# Antibody substitutions against a Cystobacterineae acyl carrier protein

Target acyl carrier protein: MTDGFFSGIARKLGFASEEKPHIIPDEAGLRAWLVQWLAKQIKVEPSQIDTAKRFDEYGLDSRVAVQVSGELEKIIERRLSPALLFEYPTIDELAKALAKDTAEQSDAVEA

Starting antibody Fv: VH: EVQLLESGGGLVQPGGSLRLSCAASGLTRYLERYTWVRQAPGKGLEWVSGINRDGSRTYYADSVKGRFTISRDNSKNTLYLQMNSLRAEDTAVYYCAKEDLSIMSLDYWGQGTLVTVSS VL: DIQMTQSPSSLSASVGDRVTITCRSSQGIINVLAWYQQKPEKAPQSLIYAADNLQSGVPSRFSGSGSGTDFTLTISNLQPEDFATYYCQQRHYGLLTFGGGTKVEIK

Structure prediction before any mutation:
């Protein structure tokens, strides 16, 4: 399943094989992944994606929110509610929030 | 573990003001939201207000909009609810609660503080 | 605000019974419905999140199901400590709404 050409965000970021601990993408990596995902969903070039535009303005609904949250869960290795796309409703806001949460989770564990 | 302690409740006359505080301790994360939930004597739970981790987003129930203001001070890890223009129907136990936005669940609750609005 | 209709408002049951509590929202929602248990003079406690996921430490006799507008909480093999009031809670664009509650009493 993860052996395809674009298997795992870790390979896109140049991380080693899937046998090693998965590296969770930073904000830029998450933004890039979301741009690619949205461009595929609405069948446009990634350069046409406005990362400040709301997901619902692209016509994305709760069914799609369930799909993308499920894919994101695999990338960030934690539970994500699909409702998060409506709390942080742009690619910019969602990527920033996820990256900040990852950083704070790491700091809390170390403390 | 997360612990929440409300304070600032008491008896106040209609039209008066009161400020509630919620001292939080334990783990924090960016995908969190603090929430006030109230319960009138003998009644069910009513959501009142919420605020996200950095304070950039605030939310209010229609019943309190314009009268209540939620805020937080992250340097003190403390949540506040400023209640103005109080009415008899605001009489309730006020709980603060911490929501984990990654699962959308109110995982931690304080013990509540009683607010009584009567003449 | 979205309306949440929780039923029944109360029920009487015996230890060992199976009880079912329902919540219906006035609009379709994503699976972000949660269930809470509240004992007298205590704060509520989280029981189930995302419609069907048990919170840590919650016994397996509790289960949740449903999607869209209709959700259920089921307690199998009711125990003495399960006599409490149960609330559902949904979320819509940052706004939270609780159901009216279901008081489960000993028969």
């Amino acid at each position: 399943m993860t052996d395809g050409f674009f298997s795992g965000i870790a390979r896109k970021l140049g991380f080693a094989s899937e046998e090693k601990p998965h590296i969770i993408p930073d904000e830029a990596g998450l933004r890039a992944w979301l741009v690619q995902w949205l461009a595929k969903q609405i069948k446009v070039e990634p350069s046409q994606i406005d990362t400040a535009k709301r997901f619902d303005e692209y016509g994305l609904d709760s069914r799609v929110a369930v799909q993308v949250s499920g894919e994101l869960e695999k990338i960030i290795e934690r539970r994500l509610s699909p409702a998060l796309l409506f709390e942080y409703p742009t690619i910019d806001e969602l990527a920033k929030a996820l990256a900040k949460d990852t950083a704070e989770q790491s700091d809390a564990v170390e403390a | 573990e997360v612990q929440l302690l409300e304070s600032g409740g008491g008896l106040v006359q209609p039209g008066g003001s009161l400020r509630l505080s919620c001292a939080a301790s334990g783990l924090t994360r960016y995908l969190e939201r603090y929430t006030w939930v109230r319960q009138a004597p003998g009644k069910g739970l009513e959501w009142v207000s919420g605020i996200n981790r950095d304070g950039s987003r605030t939310y209010y129930a229609d019943s309190v909009k314009g009268r209540f203001t939620i805020s937080r001070d992250n340097s003190k890890n403390t949540l506040y609810l400023q209640m103005n223009s109080l009415r008899a129907e605001d009489t309730a136990v006020y709980y603060c609660a911490k929501e984990d936005l990654s699962i959308m669940s109110l995982d931690y609750w304080g013990q509540g503080t009683l607010v009584t609005v009567s003449s | 605000d979205i309306q949440m209709t929780q039923s029944p408002s109360s029920l009487s049951a015996s230890v060992g019974d199976r009880v079912t509590i329902t919540c219906r929202s006035s609009q379709g929602i994503i699976n972000v419905l949660a269930w809470y248990q509240q004992k007298p003079e205590k704060a509520p406690q989280s029981l189930i999140y995302a419609a069907d996921n048990l919170q840590s430490g919650v016994p397996s006799r509790f289960s949740g199901s449903g999607s869209g507008t209709d959700f259920t909480l089921t307690i199998s093999n009711l125990q003495p400590e399960d006599f409490a009031t149960y609330y559902c809670q949904q979320r819509h664009y940052g706004l939270l709404t609780f159901g009216g509650g279901t008081k489960v009493e000993i028969k």

The site centred on target residues 79–89, including Arg79, Ser81, Phe86, Glu87 and Tyr88, and on a helical stretch carrying Asp101 and Glu104. Target residues appear without a prefix, while H: and L: mark the binder's heavy and light chains, each numbered sequentially.

At the start, CDR-H1 lay against the helix around Asp101, and CDR-H3 formed a backbone hydrogen bond with Ser81. H:Arg33 and L:Arg91 made salt bridges with Glu87, while L:Ile30 and L:Tyr93 rested against Phe86. All structures and changes in binding described here were computed predictions rather than measurements.

## H:Asn52Arg/H:Ser56Thr

H:Asn52Arg/H:Ser56Thr outperformed the starting design in silico and became the baseline. In CDR-H2, H:Asn52 had only grazed Tyr88. The longer, positive arginine lay against that ring, formed a salt bridge with Glu87 and hydrogen-bonded to its backbone. That probably explained the gain, since neither H:Ser56 nor H:Thr56 made steady contact, though the substitutions were not separated. H:Leu27 lost its packing against Ala108.

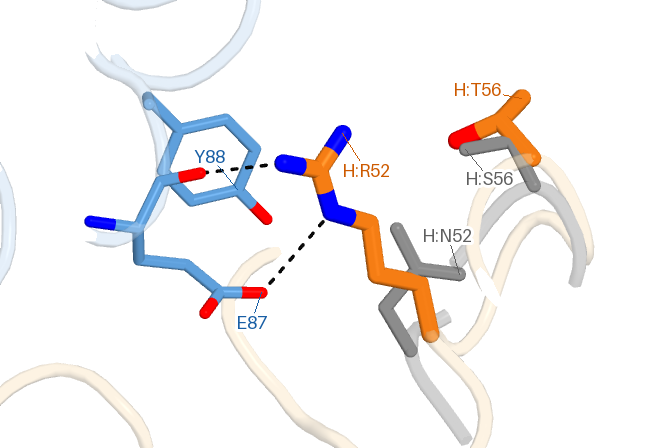
H:Asn52Arg/H:Ser56Thr with Glu87 and Tyr88, showing old side chains in gray, new ones in orange and target residues in blue. Dashes in these pictures mark polar contacts in a single prediction; the discussion ignores those that don't recur across predictions.

## L:Asn53Ser/L:Tyr93Arg

L:Asn53Ser/L:Tyr93Arg ranked worse than the baseline and was dropped. In CDR-L3, L:Tyr93 had rested against Phe86, whereas arginine found no lasting partner. The CDR-L2 residue skimmed Arg79 as either asparagine or serine, leaving the lost aromatic contact as the likelier cause.

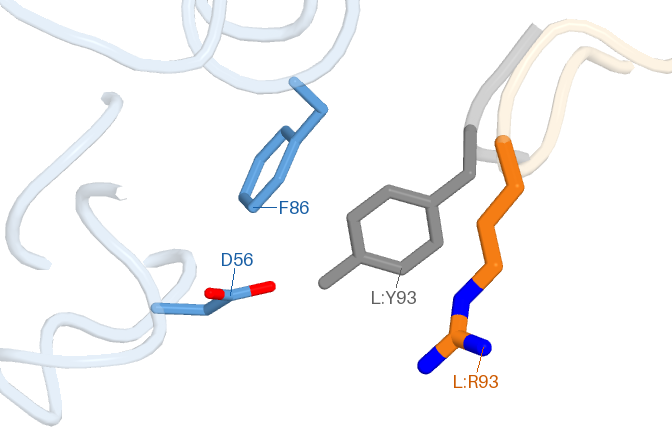
L:Tyr93Arg with Asp56 and Phe86.

## H:Arg52Val/L:Tyr93Met/L:Gly94Glu

The candidate H:Arg52Val/L:Tyr93Met/L:Gly94Glu ranked far worse, and the baseline stood. Valine touched Glu87 but lacked the arginine's salt bridge, hydrogen bond and reach to Tyr88. Methionine kept the Phe86 contact, L:Glu94 brushed that ring, and H:Tyr59 gained packing against Glu87. Losing the arginine plausibly cost most, although a new acid near Glu87 may have contributed.

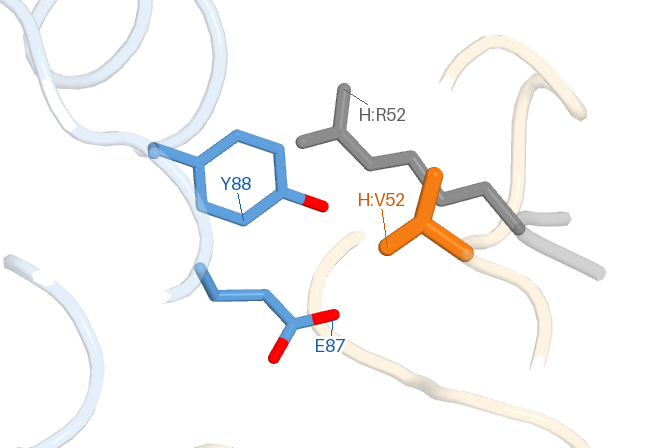
H:Arg52Val with Glu87 and Tyr88.

## H:Arg29Ser/L:Ile30Leu

H:Arg29Ser/L:Ile30Leu underperformed in silico and was not kept. In CDR-H1, serine removed a positive charge close to Arg78, but also reduced the Asp101 salt bridge to a hydrogen bond. In CDR-L1, the differently branched leucine retained Ser62 and Phe86 but lost Pro82. Either loss could have outweighed a new contact between H:Thr28 and Ala108.

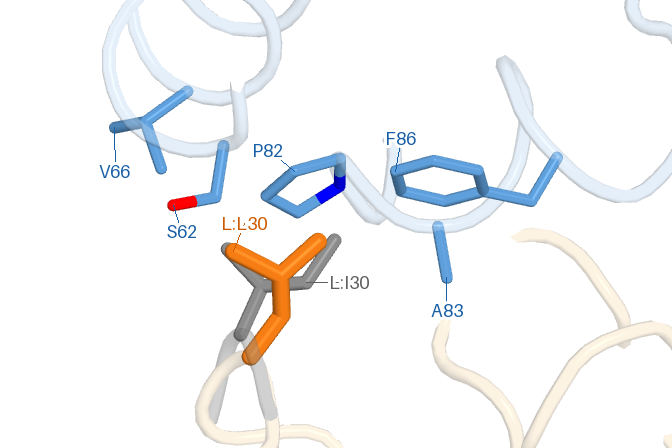
L:Ile30Leu with Ser62, Pro82, Phe86 and their neighbours.

## H:Thr28Val/L:Val32Glu/L:Arg91Glu

H:Thr28Val/L:Val32Glu/L:Arg91Glu ranked better and was carried forward as the baseline. L:Glu32 exchanged valine's nonpolar contact with Ala83 for a hydrogen bond to Ser81, and H:Arg29 gained contact with Gln105. Neither H:Val28 nor L:Glu91 engaged the target steadily, so the salt bridge from L:Arg91 to Glu87 disappeared. The new hydrogen bond may have more than compensated, as heavy-chain arginines still paired with Glu87.

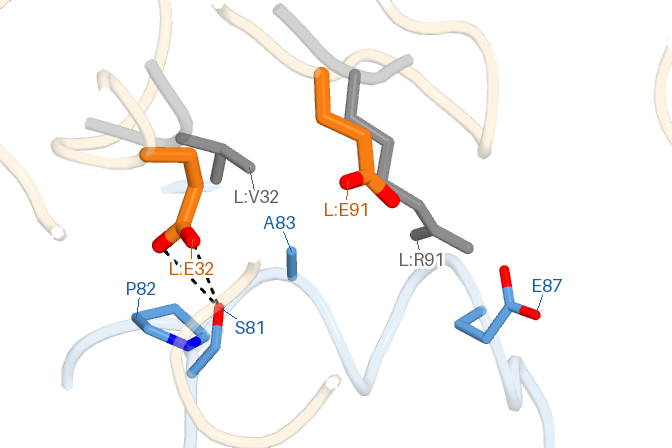
L:Val32Glu/L:Arg91Glu with Ser81, Pro82, Ala83 and Glu87.

## H:Ile103Asp/L:Tyr49Trp

With H:Ile103Asp/L:Tyr49Trp the design ranked worse, leaving the baseline unchanged. Both original residues, one in CDR-H3 and one in the light framework, had leaned on Arg79. Tryptophan still did, but aspartate hardly reached it and formed no salt bridge despite its complementary charge. H:Arg29 also lost Gln105. Nonpolar contact with Arg79 may have suited this CDR-H3 position better than a short acid.

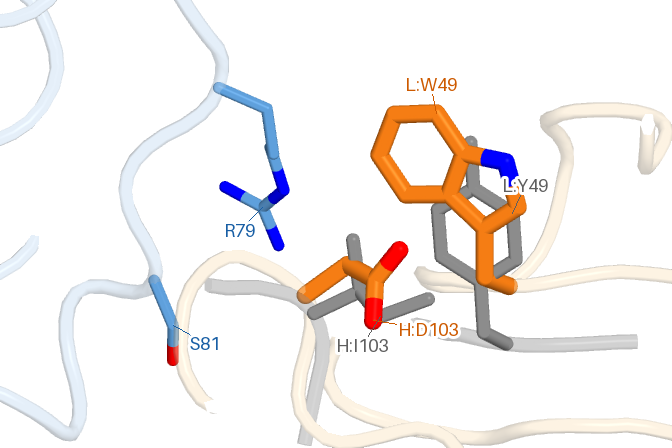
H:Ile103Asp/L:Tyr49Trp with Arg79 and Ser81.

## H:Ser102Arg/L:Ala50Asp/L:Tyr93Thr

H:Ser102Arg/L:Ala50Asp/L:Tyr93Thr underperformed the baseline in silico and was set aside. H:Arg102 kept the backbone bond with Ser81 while adding a salt bridge to Asp101 and a hydrogen bond to Gln105, and L:Asp50 paired with Arg79. However, the new arginine pressed against the like-charged Arg78, L:Thr93 lost Phe86, and H:Arg29 lost Gln105. Repulsion and lost packing perhaps outweighed the added polar bonds.

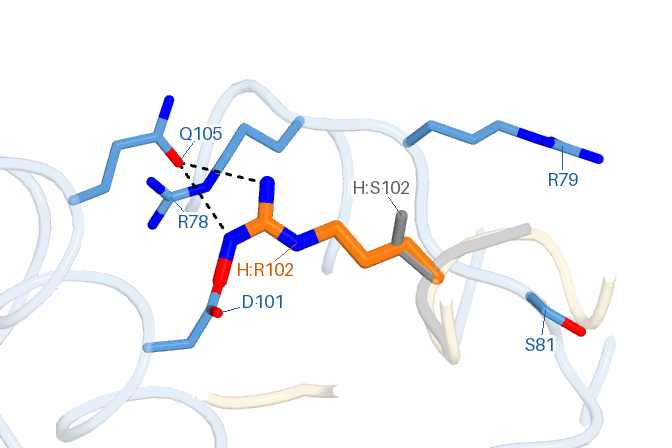
H:Ser102Arg with Arg78, Arg79, Ser81, Asp101 and Gln105.

## H:Leu31Lys/L:Asn53Trp

H:Leu31Lys/L:Asn53Trp ranked far worse and was discarded. The complex could not be modelled reliably, so its new contacts were unknown. In the baseline, H:Leu31 of CDR-H1 had nestled among Leu84, Tyr88, Ala97 and Asp101, while L:Asn53 only skimmed Arg79. Burying a charge in that largely nonpolar pocket was a plausible cause, though the bulky tryptophan could not be excluded.

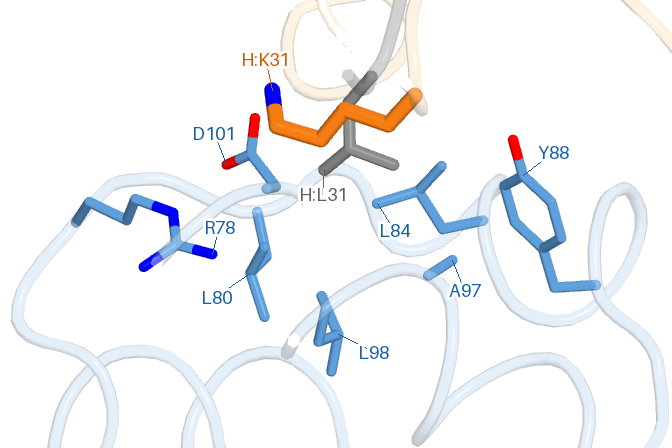
H:Leu31Lys with target residues including Leu84, Tyr88, Ala97 and Asp101.

## H:Leu27Met/H:Tyr30Phe/H:Leu101Ser

H:Leu27Met/H:Tyr30Phe/H:Leu101Ser underperformed by a wide margin in silico, so the baseline remained. Phenylalanine preserved the tyrosine's helix contacts and added Tyr88. Both leucines had made only glancing contacts, of which methionine lost Ala108 and serine lost Tyr88. Nearby, H:Met104 lost its packing against Leu84. These modest changes did not explain so large a drop, although H:Leu101 may have supported the shape of CDR-H3.

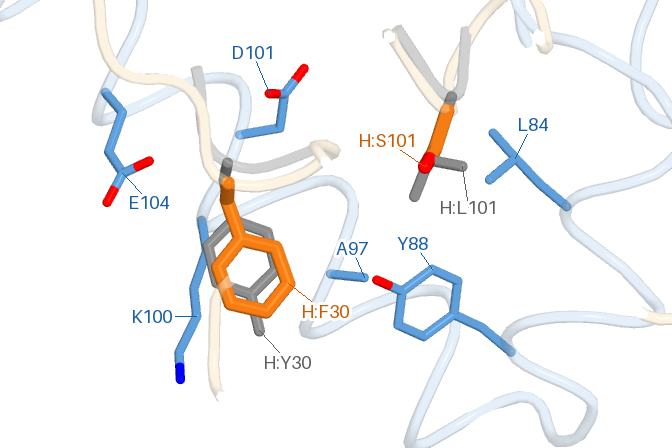
H:Tyr30Phe/H:Leu101Ser with Leu84, Tyr88, Ala97, Lys100, Asp101 and Glu104.

## H:Arg52Asn/H:Asp100Glu/L:Glu32Ile

The candidate H:Arg52Asn/H:Asp100Glu/L:Glu32Ile ranked far worse and was not adopted. No dependable placement on the target emerged. It removed both the arginine that held Glu87 and Tyr88 and the glutamate that bonded to Ser81, whereas H:Asp100 had made no steady contact. The starting design had accommodated H:Asn52, but with L:Arg91 now gone, Glu87 may have been left short of positive partners.

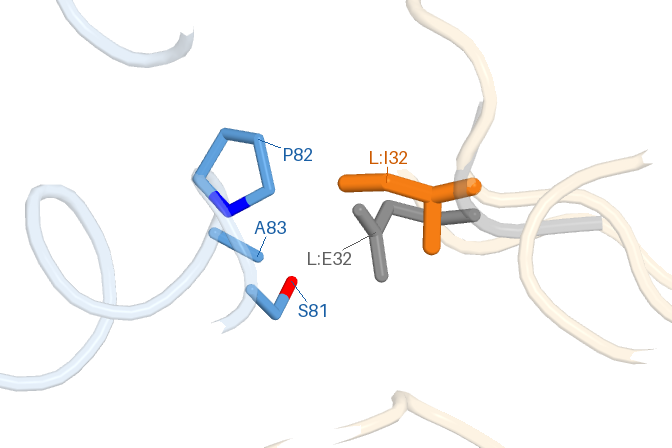
L:Glu32Ile with Ser81, Pro82 and Ala83.

## H:Arg52Tyr/H:Ser102Thr/L:Tyr93Ala

H:Arg52Tyr/H:Ser102Thr/L:Tyr93Ala ranked worse than the baseline, which was retained. H:Tyr52 touched and hydrogen-bonded to Glu87 but offered no charge, and both H:Arg33 and H:Tyr59 lost their bonds to that residue. Alanine gave up Phe86, while threonine preserved the backbone bond with Ser81. The cost therefore seemed to lie around Phe86 and Glu87.

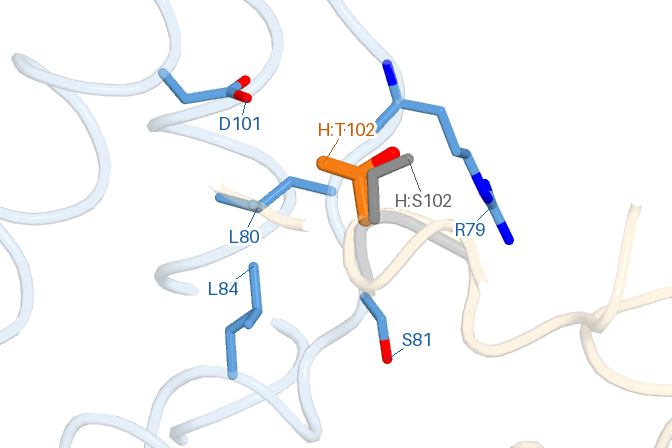
H:Ser102Thr with Arg79, Leu80, Ser81, Leu84 and Asp101.

## H:Leu27Gly/H:Arg33Trp/H:Ile103Asp

In silico, H:Leu27Gly/H:Arg33Trp/H:Ile103Asp underperformed severely and was rejected. Its modelled complex was too uncertain to read. Tryptophan could not reproduce the salt bridge from H:Arg33 to Glu87, aspartate again replaced the isoleucine beside Arg79, and glycine may have loosened CDR-H1. Any of these could have contributed.

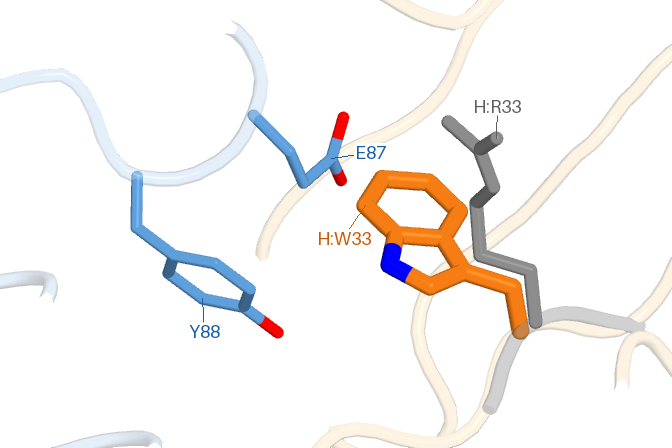
H:Arg33Trp with Glu87 and Tyr88, the candidate overlaid on the baseline's pose.

## L:Ile30Phe/L:Asn53Gln/L:Gly94Thr

L:Ile30Phe/L:Asn53Gln/L:Gly94Thr ranked worse and was not carried forward. Phenylalanine met Val66 instead of the isoleucine's partners Ser62, Pro82 and Phe86, and glutamine remained at the fringe of Arg79. L:Thr94 gained contact with Glu87, and L:Glu32 added a hydrogen bond to the Ala83 backbone. A poorer fit of the large ring may have outweighed those gains.

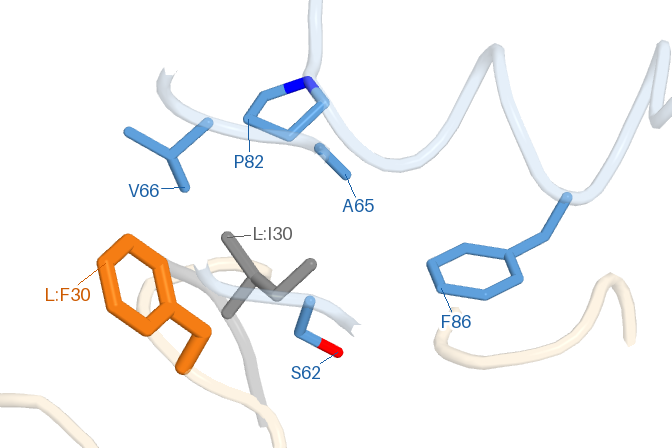
L:Ile30Phe with Ser62, Ala65, Val66, Pro82 and Phe86.

## H:Arg57His/L:Glu32Asp/L:Ala50His

H:Arg57His/L:Glu32Asp/L:Ala50His underperformed in silico, and the baseline held. Aspartate maintained the hydrogen bond to Ser81, and L:His50 settled against the same serine. In CDR-H2, the shorter histidine lost the arginine's hydrogen bond to the Glu87 backbone. That was the clearest loss, though it was not isolated as the cause.

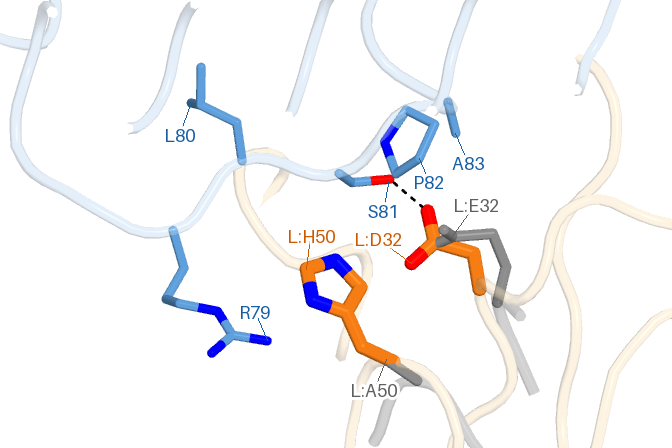
L:Glu32Asp/L:Ala50His with target residues Arg79 through Ala83.

## H:Arg29Glu/H:Arg57Phe/L:Tyr49Leu

With H:Arg29Glu/H:Arg57Phe/L:Tyr49Leu the design ranked far worse and was dropped. No trustworthy binding geometry was predicted. Glutamate reversed the charge that had paired with Asp101, phenylalanine's side chain could not hydrogen-bond to the Glu87 backbone, and leucine replaced the ring beside Arg79. Repulsion from the acidic helix plausibly compounded the other losses.

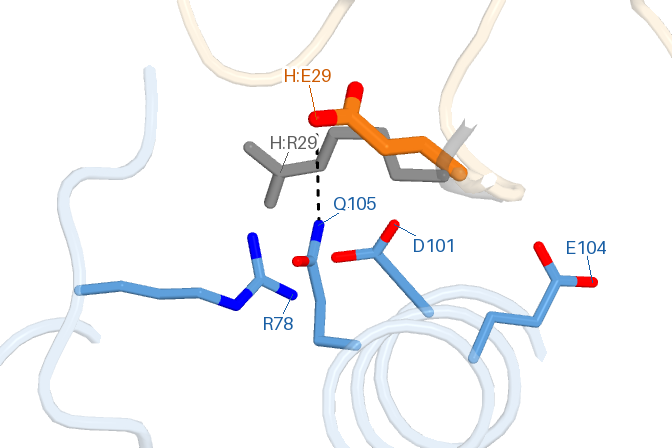
H:Arg29Glu with Arg78, Asp101, Glu104 and Gln105.

## H:Tyr34Leu/H:Thr58Ile/H:Leu106Ile

H:Tyr34Leu/H:Thr58Ile/H:Leu106Ile outperformed the baseline in silico and was kept. These positions, one in each heavy-chain CDR, had no steady target contact before or after. H:Val28 gained packing against Ala108, but the contacts otherwise left the result unexplained. An indirect adjustment of the loops was possible.

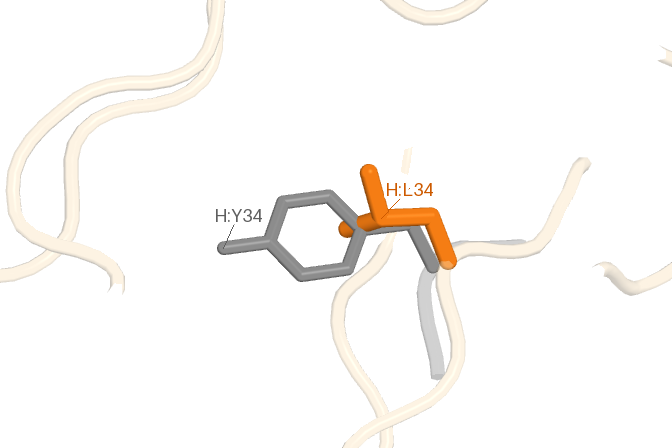
H:Tyr34Leu, with no target residue near enough to draw.

## The resulting design and what the predictions favored

The best design overall: VH: EVQLLESGGGLVQPGGSLRLSCAASGLVRYLERLTWVRQAPGKGLEWVSGIRRDGTRIYYADSVKGRFTISRDNSKNTLYLQMNSLRAEDTAVYYCAKEDLSIMSIDYWGQGTLVTVSS VL: DIQMTQSPSSLSASVGDRVTITCRSSQGIINELAWYQQKPEKAPQSLIYAADNLQSGVPSRFSGSGSGTDFTLTISNLQPEDFATYYCQQEHYGLLTFGGGTKVEIK

It combined H:Asn52Arg/H:Ser56Thr, H:Thr28Val/L:Val32Glu/L:Arg91Glu and H:Tyr34Leu/H:Thr58Ile/H:Leu106Ile. It ranked far better than the start, and its interface was predicted with confidence.

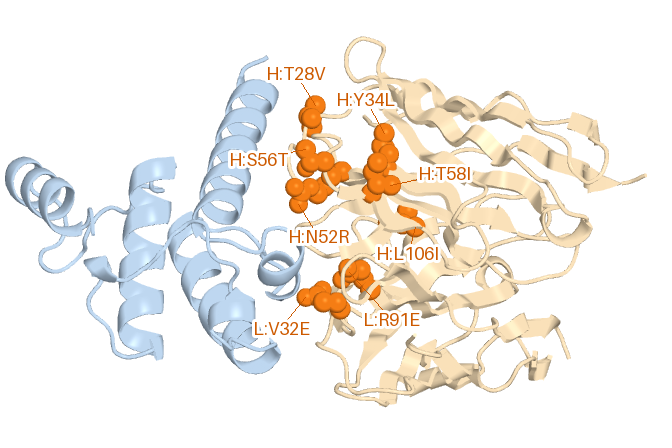
The whole final complex, with the target in pale blue, the binder in pale orange and side chains that differ from the start as orange spheres.

Because substitutions came in groups, preferences at single positions remained inferences. Most consistently, the predictions favored positive, hydrogen-bonding heavy-chain residues around Glu87: H:Arg33 and H:Arg52 for salt bridges, supported by H:Arg57 and H:Tyr59. The salt bridge from L:Arg91 appeared dispensable in that setting. Along the acidic helix, H:Arg29 paired with Asp101 and H:Arg53 with Glu104, while the aromatic H:Tyr30 and aliphatic H:Leu31 supplied packing and backbone hydrogen bonds.

At Ser81, the favored arrangement combined a backbone bond from the small H:Ser102 with a hydrogen-bond acceptor such as L:Glu32. Nonpolar and aromatic side chains surrounded it: H:Met104 against Ala83 and Leu84, L:Ile30 against Pro82, L:Tyr93 against Phe86 and L:Tyr49 against Arg79.

The predictions disfavored candidates that removed heavy-chain arginines facing Glu87 or Asp101, put charge in place of H:Leu31 or H:Ile103, shrank H:Leu101, or replaced L:Ile30 or L:Tyr93. Extra salt bridges were not enough when they came with lost packing and a positive charge against Arg78.